Q: The target is a DUF1214 domain-containing protein from the Terrabacteria group, possibly just one domain of it: MGALLGIYGNSDAEAFYASQQTGPDGQVLDGRRQWVLRFPAGQLPPVSEFWSITMYNLPQRLLVANPINRYSIGDRTQGLKLGADGSLEIYLQHDNPGPAKASNWLPAPAGPFFFVGRLYGPGPSALSGQWQLPALQEHP

The binder is a nanobody that starts as: QVQLQESGGGLVQAGGSLRLSCAASGNIRRILDVGWYRQAPGKEREFVAGIILTITSYADSVKGRFTISRDNAKNTVYLQMNSLKPEDTAVYYCAAQDDLTLETYWGQGTQVTVSS

Computed backbone of the complex, before any changes:
């Protein structure tokens, strides 16, 4: 409910929201597996203010206690690293992905989860659907 | 600031139905998470049902009998309560959380009384 996603002709378009609770093949997102949210170079969420990704468990829909006290990650997260090609990868998983990736880790529960992407000051391409939140991909 | 106004409470016989409404006003653009809670006399407030965007969740005691839904045009969240039992008697509160600050706003509550 809360914030209005496009259906009100939200004239100021102050926020845009997206979520995922299944993987690209319809599989349950489960934090015991290793998932990556990858934004190709030049394809970060189009915002004038900021964006974030927040982790929730299922079925309870609660924030997830974790060793690094990180409940969301986004463009204001200190220490977030880009890849050499300008891409951004965020790792959604229960286990620490290792020191090279820990800056970009959003801890997940050891079980089913969903996440919510939030764009504040969303750009025209997000509002039109030309830009979309990338699907999570499982990685080895 | 966010203001929440509950309505729809009342007295109903066991087996009956009520629909509660939670209308939100003010700076609601960051309100994604709305929930219903209830408090019976002498008990602690307990979670009943909640909604984040399209994702719903229910307390075990109400699954199958209660349905949370929203009307985006009216900035209102509903709790449809069917097959009511005397154990459902409580003051029902809606709560909304600012997604950025995590501040929780509460309504004033609406009394639901289920007679046997």
């Amino acid at each position: 409910m809360g914030a209005l996603l496009g259906i009100y002709g939200n004239s100021d378009a102050e926020a845009f929201y997206a979520s995922q609770q299944t993987g690209p093949d319809g599989q349950v997102l489960d934090g015991r597996r290793q998932w990556v949210l990858r934004f190709p170079a030049g394809q970060l969420p189009p915002v004038s203010e900021f964006w974030s990704i927040t982790m929730y468990n299922l079925p309870q829909r609660l924030l997830v206690a974790n060793p690094i006290n990180r409940y969301s990650i986004g463009d204001r997260t200190q220490g977030l690293k880009l890849g050499a090609d300008g891409s951004l990868e965020i790792y959604l998983q229960h286990d620490n992905p290792g020191p090279a990736k820990a800056s970009n880790w959003l801890p997940a529960p050891a079980g089913p989860f969903f996440f919510v992407g939030r764009l504040y000051g969303p750009g025209p391409s997000a509002l039109s659907g030309q830009w979309q939140l990338p699907a999570l991909q499982e990685h080895p | 600031q966010v203001q929440l106004q509950e309505s729809g409470g009342g007295l109903v016989q066991a087996g009956g139905s009520l629909r509660l409404s939670c209308a939100a006003s003010g700076n609601i653009r960051r309100i994604l998470d709305v929930g219903w809670y209830r408090q019976a006399p002498g008990k602690e407030r307990e979670f009943v049902a909640g909604i984040i965007l399209t994702i719903t969740s229910y307390a075990d005691s109400v699954k199958g009998r209660f349905t949370i839904s929203r009307d985006n045009a009216k900035n209102t969240v509903y709790l449809q309560m069917n097959s009511l039992k005397p154990e459902d008697t409580a003051v029902y509160y809606c709560a909304a959380q600012d997604d950025l600050t995590l501040e929780t706003y509460w309504g004033q509550g609406t009394q639901v009384t289920v007679s046997s």

How does it sit on the target?

A: The model cannot place it with any confidence. All structures and outcomes here are computed, and nothing has been tested at the bench. Residues are numbered sequentially along each chain, without an antibody numbering scheme. Changes are always in the binder, and each variant is built on and compared with the best design so far.

Q: What does Arg30His in CDR1 do?

A: It is predicted to be beneficial. The nanobody now has a defined pose, in which His30 hydrogen-bonds to the target's Tyr120 and rests against it. A compact, polar ring may suit this aromatic neighbour better than a long, charged arginine. This becomes the best design so far.

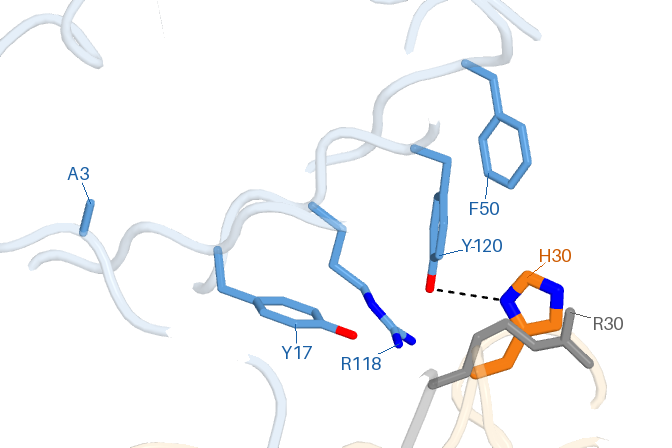
Arg30His near target Tyr17, Arg118 and Tyr120, with the old side chain gray, the new one orange and target residues blue. Here and below, any dashes link polar atoms that lie close in one sampled model; only those that persist from model to model count as bonds in the text.

Q: And Ile52Gln in CDR2 with Leu102Tyr in CDR3?

A: The pair is predicted to be deleterious and is dropped. Ile52 lies against the target's Tyr56 and Arg61, and Leu102 against its Leu63, but the variant has no reliable pose. Polar glutamine may be a poor substitute for a hydrophobic contact, though either change could be responsible.

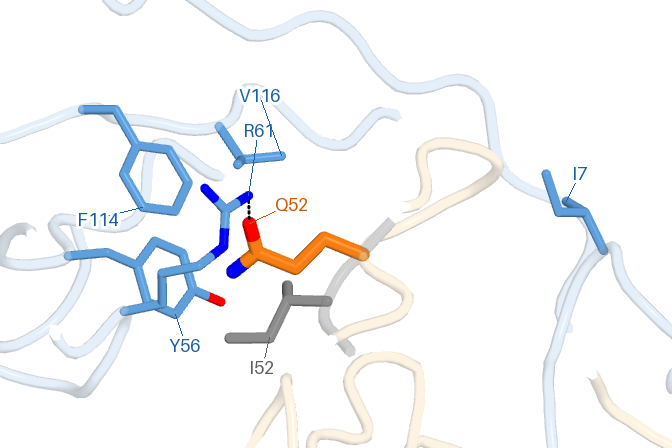
Ile52Gln with target Tyr56, Arg61, Phe114 and Val116.

Q: What about Leu53Phe and Ile55Tyr in CDR2, plus Asp99Ser and Leu102Ile in CDR3?

A: This variant is less likely to bind, by the model, and is set aside. Beforehand, Leu53 touches target Leu4, Tyr17 and Val116, and Ile55 touches Gln21, Arg61 and Phe114. Asp99 forms a salt bridge with target Arg118, and Leu102 meets Leu63. With all four altered, the placement becomes uncertain, and no single cause can be picked out.

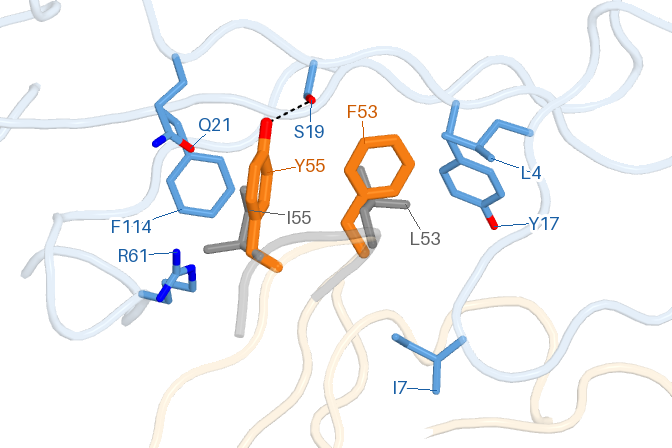
Leu53Phe and Ile55Tyr with target Leu4, Tyr17, Gln21 and Phe114.

Q: Suppose Arg29Leu and Leu32Ile in CDR1 join Ile51Val and Leu53Phe in CDR2?

A: They are predicted to destabilize the complex greatly and are not kept. Arg29 has a salt bridge to target Glu49 and a backbone hydrogen bond to Asn10, and leucine cannot supply the charge. The other changes reshape hydrophobic contacts: Leu32 with target Tyr17 and Arg118, Ile51 with Ile7, and Leu53 with Leu4, Tyr17 and Val116. No dependable pose remains.

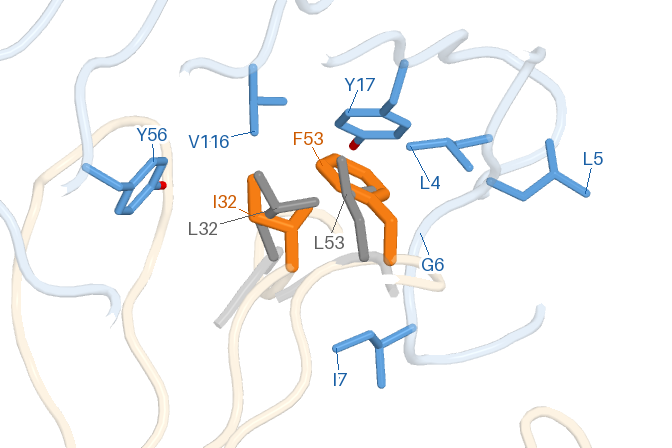
Leu53Phe and Leu32Ile with target Leu4, Ile7, Tyr17 and Val116.

Q: How do Leu32Glu and Asp33Thr, neighbours in CDR1, fare?

A: The prediction is strongly deleterious, so both are discarded. Glutamate puts a charge where Leu32 lies against target Tyr17 and Arg118, while threonine removes the charge that pairs Asp33 with target Arg61. Either could explain why the model no longer settles on a pose.

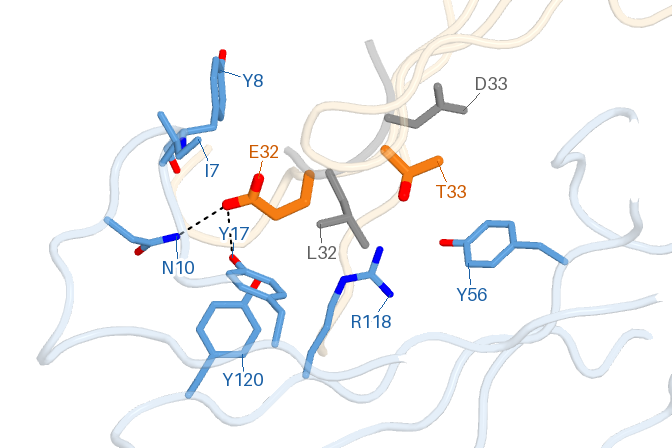
Leu32Glu and Asp33Thr with target Tyr17, Tyr56 and Arg118.

Q: What happens with His30Gly?

A: Binding becomes less likely, by the model, and histidine stays. Glycine has no side chain to hydrogen-bond or stack with target Tyr120, and the pose becomes uncertain. Since arginine also leaves it undefined, histidine probably contributes something beyond being smaller.

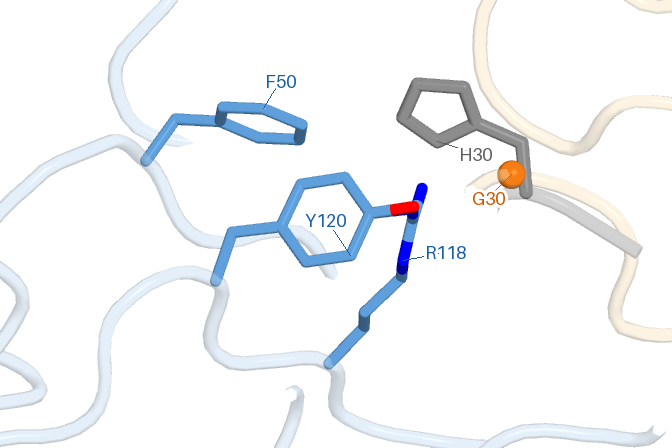
His30Gly with target Phe50, Arg118 and Tyr120.

Q: And Leu32Ile alone?

A: It is predicted to be neutral, and leucine is retained. Isoleucine keeps the contact with target Tyr17 but loses Arg118. As the pose shifts, binder Arg29 trades its salt bridge with Glu49 for one with Glu14, and binder Asp99 gains a hydrogen bond to target Tyr120. A similarly sized aliphatic side chain seems to serve equally well.

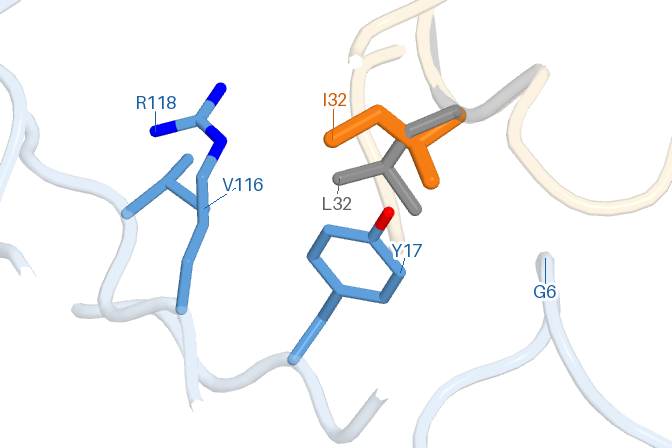
Leu32Ile with target Tyr17, Val116 and Arg118, the old binder laid onto the new pose.

Q: What if His30Gly comes with Ile55Val and Thr56Ile in CDR2 and Leu100Arg in CDR3?

A: That combination is predicted to destabilize the complex and goes no further. Binder Thr56 has no lasting contact to lose, but Ile55 touches target Gln21, Arg61 and Phe114, and Leu100 touches Phe50. The variant cannot be placed reliably. Losing His30 and its contact with target Tyr120 might be enough, as it is on its own.

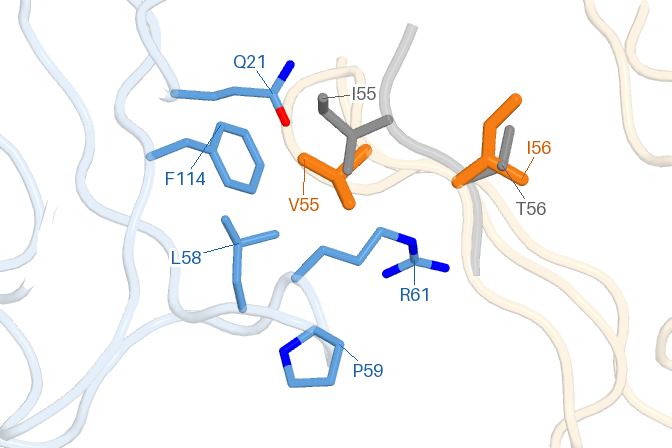
Ile55Val and Thr56Ile with target Gln21, Arg61 and Phe114, the variant laid onto the earlier design's pose.

Q: How about Ile52Tyr with Leu53Asp?

A: The model finds this variant less likely to bind, so it is dropped. Tyrosine adds bulk and a hydroxyl where Ile52 meets target Tyr56 and Arg61. Aspartate brings a charge among target Leu4, Tyr17 and Val116, where shedding its water would plausibly be costly. No clear pose emerges, and the two effects cannot be separated.

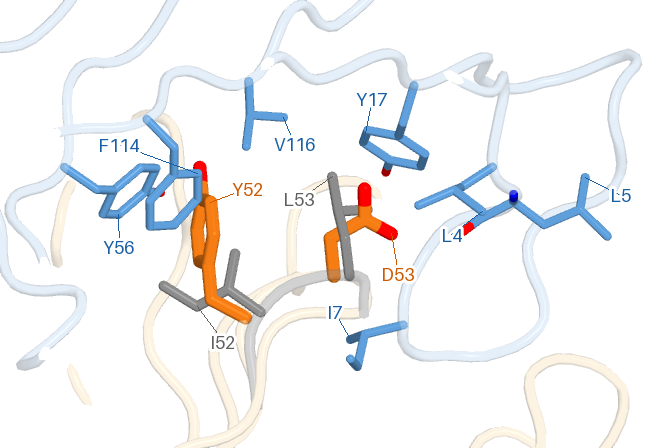
Ile52Tyr and Leu53Asp with target Tyr17, Tyr56 and Val116, the variant laid onto the earlier design's pose.

Q: What do Val34Asp in CDR1 and Thr54Ser in CDR2 do?

A: Together they are predicted to be beneficial, giving a new best design so far. Val34 sits against target Ile7 and Tyr8, whereas Asp34 only grazes Tyr8 and Arg61. Thr54 touches target Leu4, whereas Ser54 just brushes Leu5. Framework residues Ala24 and Val77 also lose contact with target Tyr8. These thinner contacts do not explain the gain.

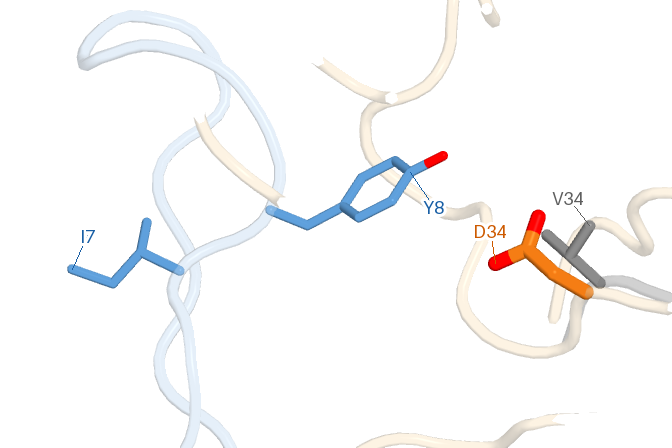
Val34Asp with target Ile7 and Tyr8.

Q: And Leu100Arg by itself?

A: It is predicted to be deleterious, and leucine stays. The side chain moves from target Phe50 to Tyr120, and binder Arg29 switches from Glu49 to Glu14. Binder Leu32 and Leu102 lose their contacts with target Arg118 and Leu63, respectively. The lost packing may outweigh what arginine adds.

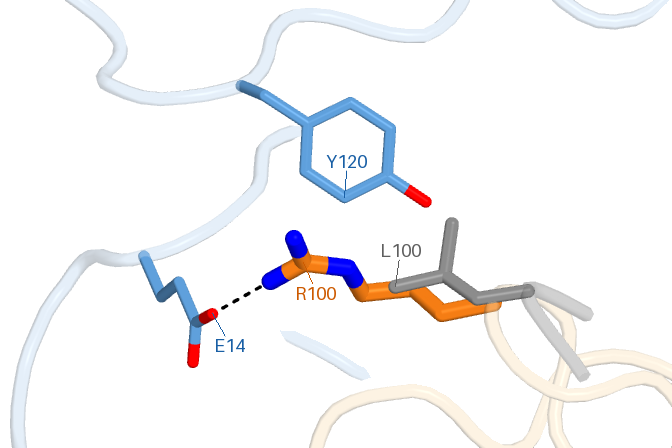
Leu100Arg with target Glu14 and Tyr120, the old binder laid onto the new pose.

Q: What comes of Ile28Glu and Leu32Phe in CDR1?

A: By the model, this variant is far less likely to bind, and it is set aside. Glutamate replaces a hydrophobic contact with target Tyr8, and phenylalanine enlarges the side chain facing target Tyr17 and Arg118. The pose is no longer well defined, perhaps because of the charge, the bulk or both.

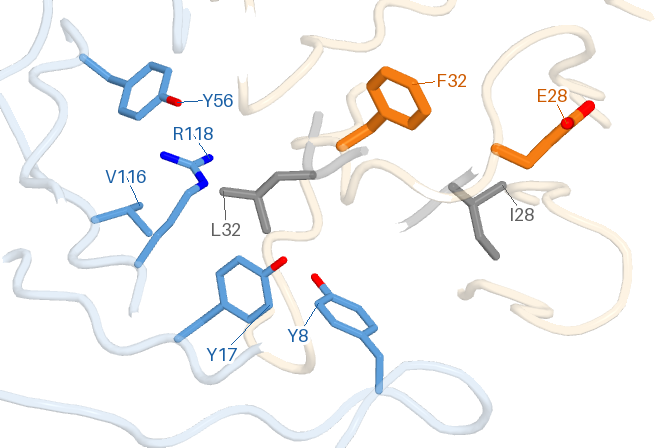
Leu32Phe and Ile28Glu with target Tyr8, Tyr17 and Arg118.

Q: What about Ile28Thr, Asp34Val, Ile52Phe and Leu102Lys, across all three CDRs?

A: They are predicted to stabilize the complex greatly, and all four carry forward. Thr28 keeps the contact with target Tyr8 and adds a hydrogen bond to Asn10. The restored Val34 again lies against target Ile7 and Tyr8. Phe52 touches target Tyr56, Arg61 and Phe114, as isoleucine does by this stage, and also reaches Val116. Lys102 gives up target Leu63 and sits near Arg118, a pairing of positive charges that looks unhelpful.

The pose shifts too. Binder Ala24 regains target Tyr8, Arg29 swaps Glu49 for Asp12, His30 gives up packing against Tyr120 and hydrogen-bonds to Tyr17, and Leu32 leaves Arg118. Fuller hydrophobic packing and new hydrogen bonds plausibly explain the gain, but no one change can take the credit.

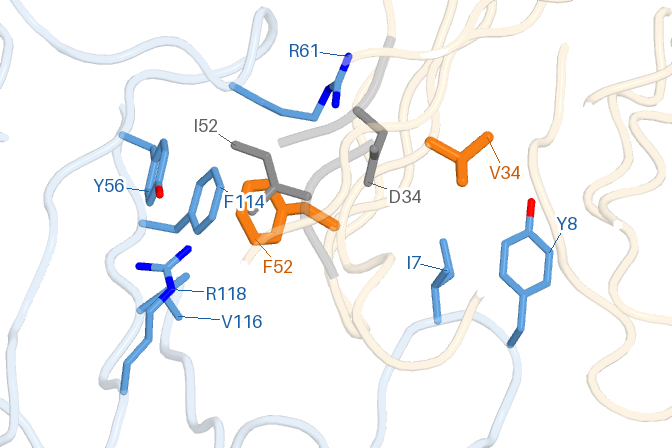
Ile52Phe and Asp34Val with target Ile7, Tyr8, Tyr56, Phe114 and Val116.

Q: What does Ile55Pro do?

A: It is predicted to be strongly deleterious and is not kept. Ile55 rests against target Gln21 and Phe114, while proline holds no consistent contact. In the shifted pose, binder Phe52 loses target Tyr56, and His30 and Tyr37 lose hydrogen bonds to Tyr17 and Arg61. New contacts, including binder Leu32 with target Tyr56, apparently do not compensate. Proline's constrained backbone may also distort CDR2.

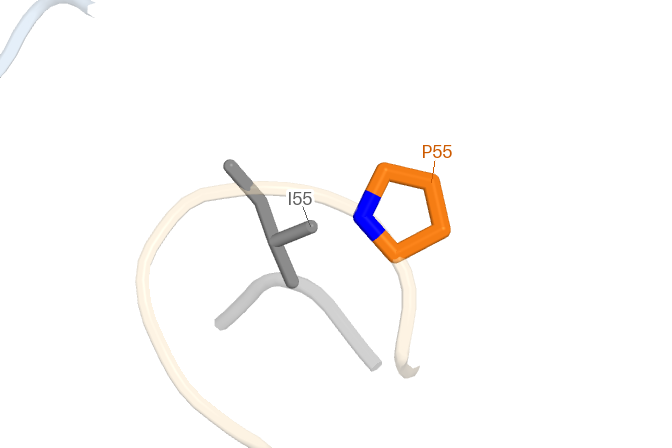
Ile55Pro, with the old binder laid onto the new pose.

Q: And Thr28Lys, Leu32Phe, Phe52Ile and Ile55Asn together?

A: The model predicts that they destabilize the complex, so none is adopted. Lys28 keeps target Tyr8 but loses the hydrogen bond to Asn10. Position 32 trades target Tyr17 for Arg118, Ile52 loses Phe114 and Val116, and Asn55 touches Arg61 instead of Gln21 and Phe114. The pose moves, bringing binder Arg29 and His30 to target Glu49 and breaking Asp33's salt bridge with Arg61. Leaving the hydrophobic patch around Phe114 may be part of the cost.

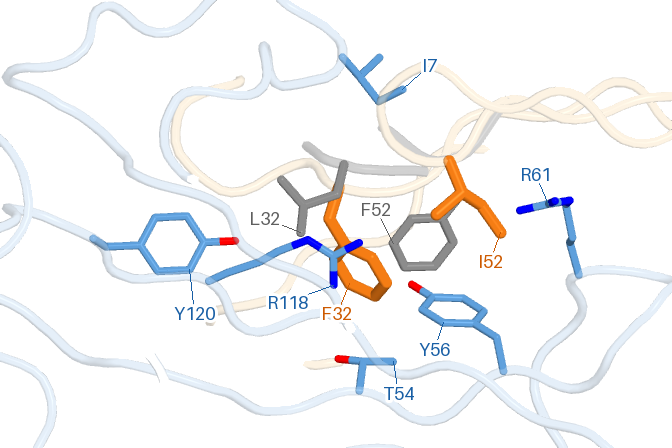
Phe52Ile and Leu32Phe with target Tyr56, Arg61 and Arg118, the old binder laid onto the new pose.

Q: What about Asp99Ser alone?

A: The variant is much less likely to bind, by the model, and aspartate stays. Asp99 lies against target Arg118 and forms a salt bridge with it. Serine offers only a hydrogen bond, though binder Leu100 gains a contact with target Tyr120. This suggests that the negative charge matters, perhaps especially with binder Lys102 also near Arg118.

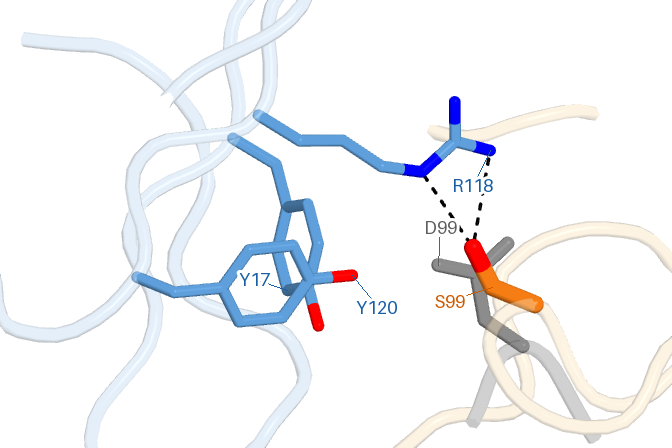
Asp99Ser with target Tyr17, Arg118 and Tyr120.

Q: Which design comes out best overall?

A: The one carrying Ile28Thr, Arg30His, Ile52Phe, Thr54Ser and Leu102Lys. By the model, it is far more likely to bind than the start, and its interface is confidently placed: QVQLQESGGGLVQAGGSLRLSCAASGNTRHILDVGWYRQAPGKEREFVAGIFLSITSYADSVKGRFTISRDNAKNTVYLQMNSLKPEDTAVYYCAAQDDLTKETYWGQGTQVTVSS

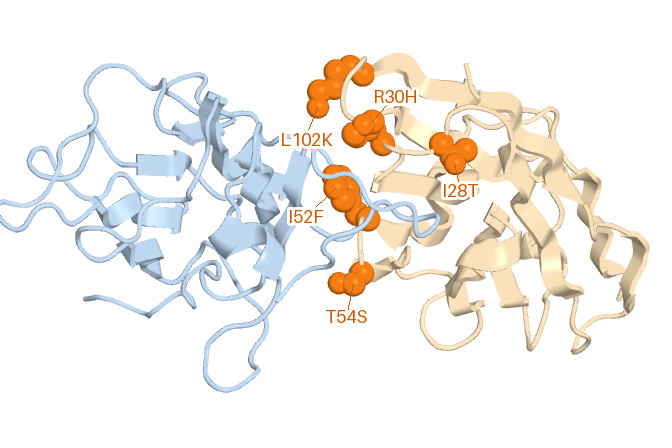
The whole final complex, with the target pale blue, the binder pale orange and side chains that differ from the start as orange spheres.

Q: What does this target want from a binder?

A: The predictions favor hydrophobic cover for two patches. The target's Ile7 and Tyr8 loop is met by binder Ile31, Val34 and Ile51, helped by framework residues such as Ala24 and Val77. The strand surface of target Tyr17, Tyr56, Phe114 and Val116 takes an aliphatic residue at binder position 32, with Phe52, Leu53 and Ile55 alongside.

Around these patches, they favor matched polar partners. Binder Asp99 and Asp33 pair with target Arg118 and Arg61, and Arg29 with Asp12 and Glu14. His30 hydrogen-bonds to target Asp12 and Tyr17, and Thr28 to Asn10.

Single changes argue against glycine or arginine at binder position 30, proline at 55, arginine at 100 and removing the charge at 99. Charged residues at 28, 32 or 53 and phenylalanine at 32 or 53 also look unfavorable, though that evidence comes only from combined changes.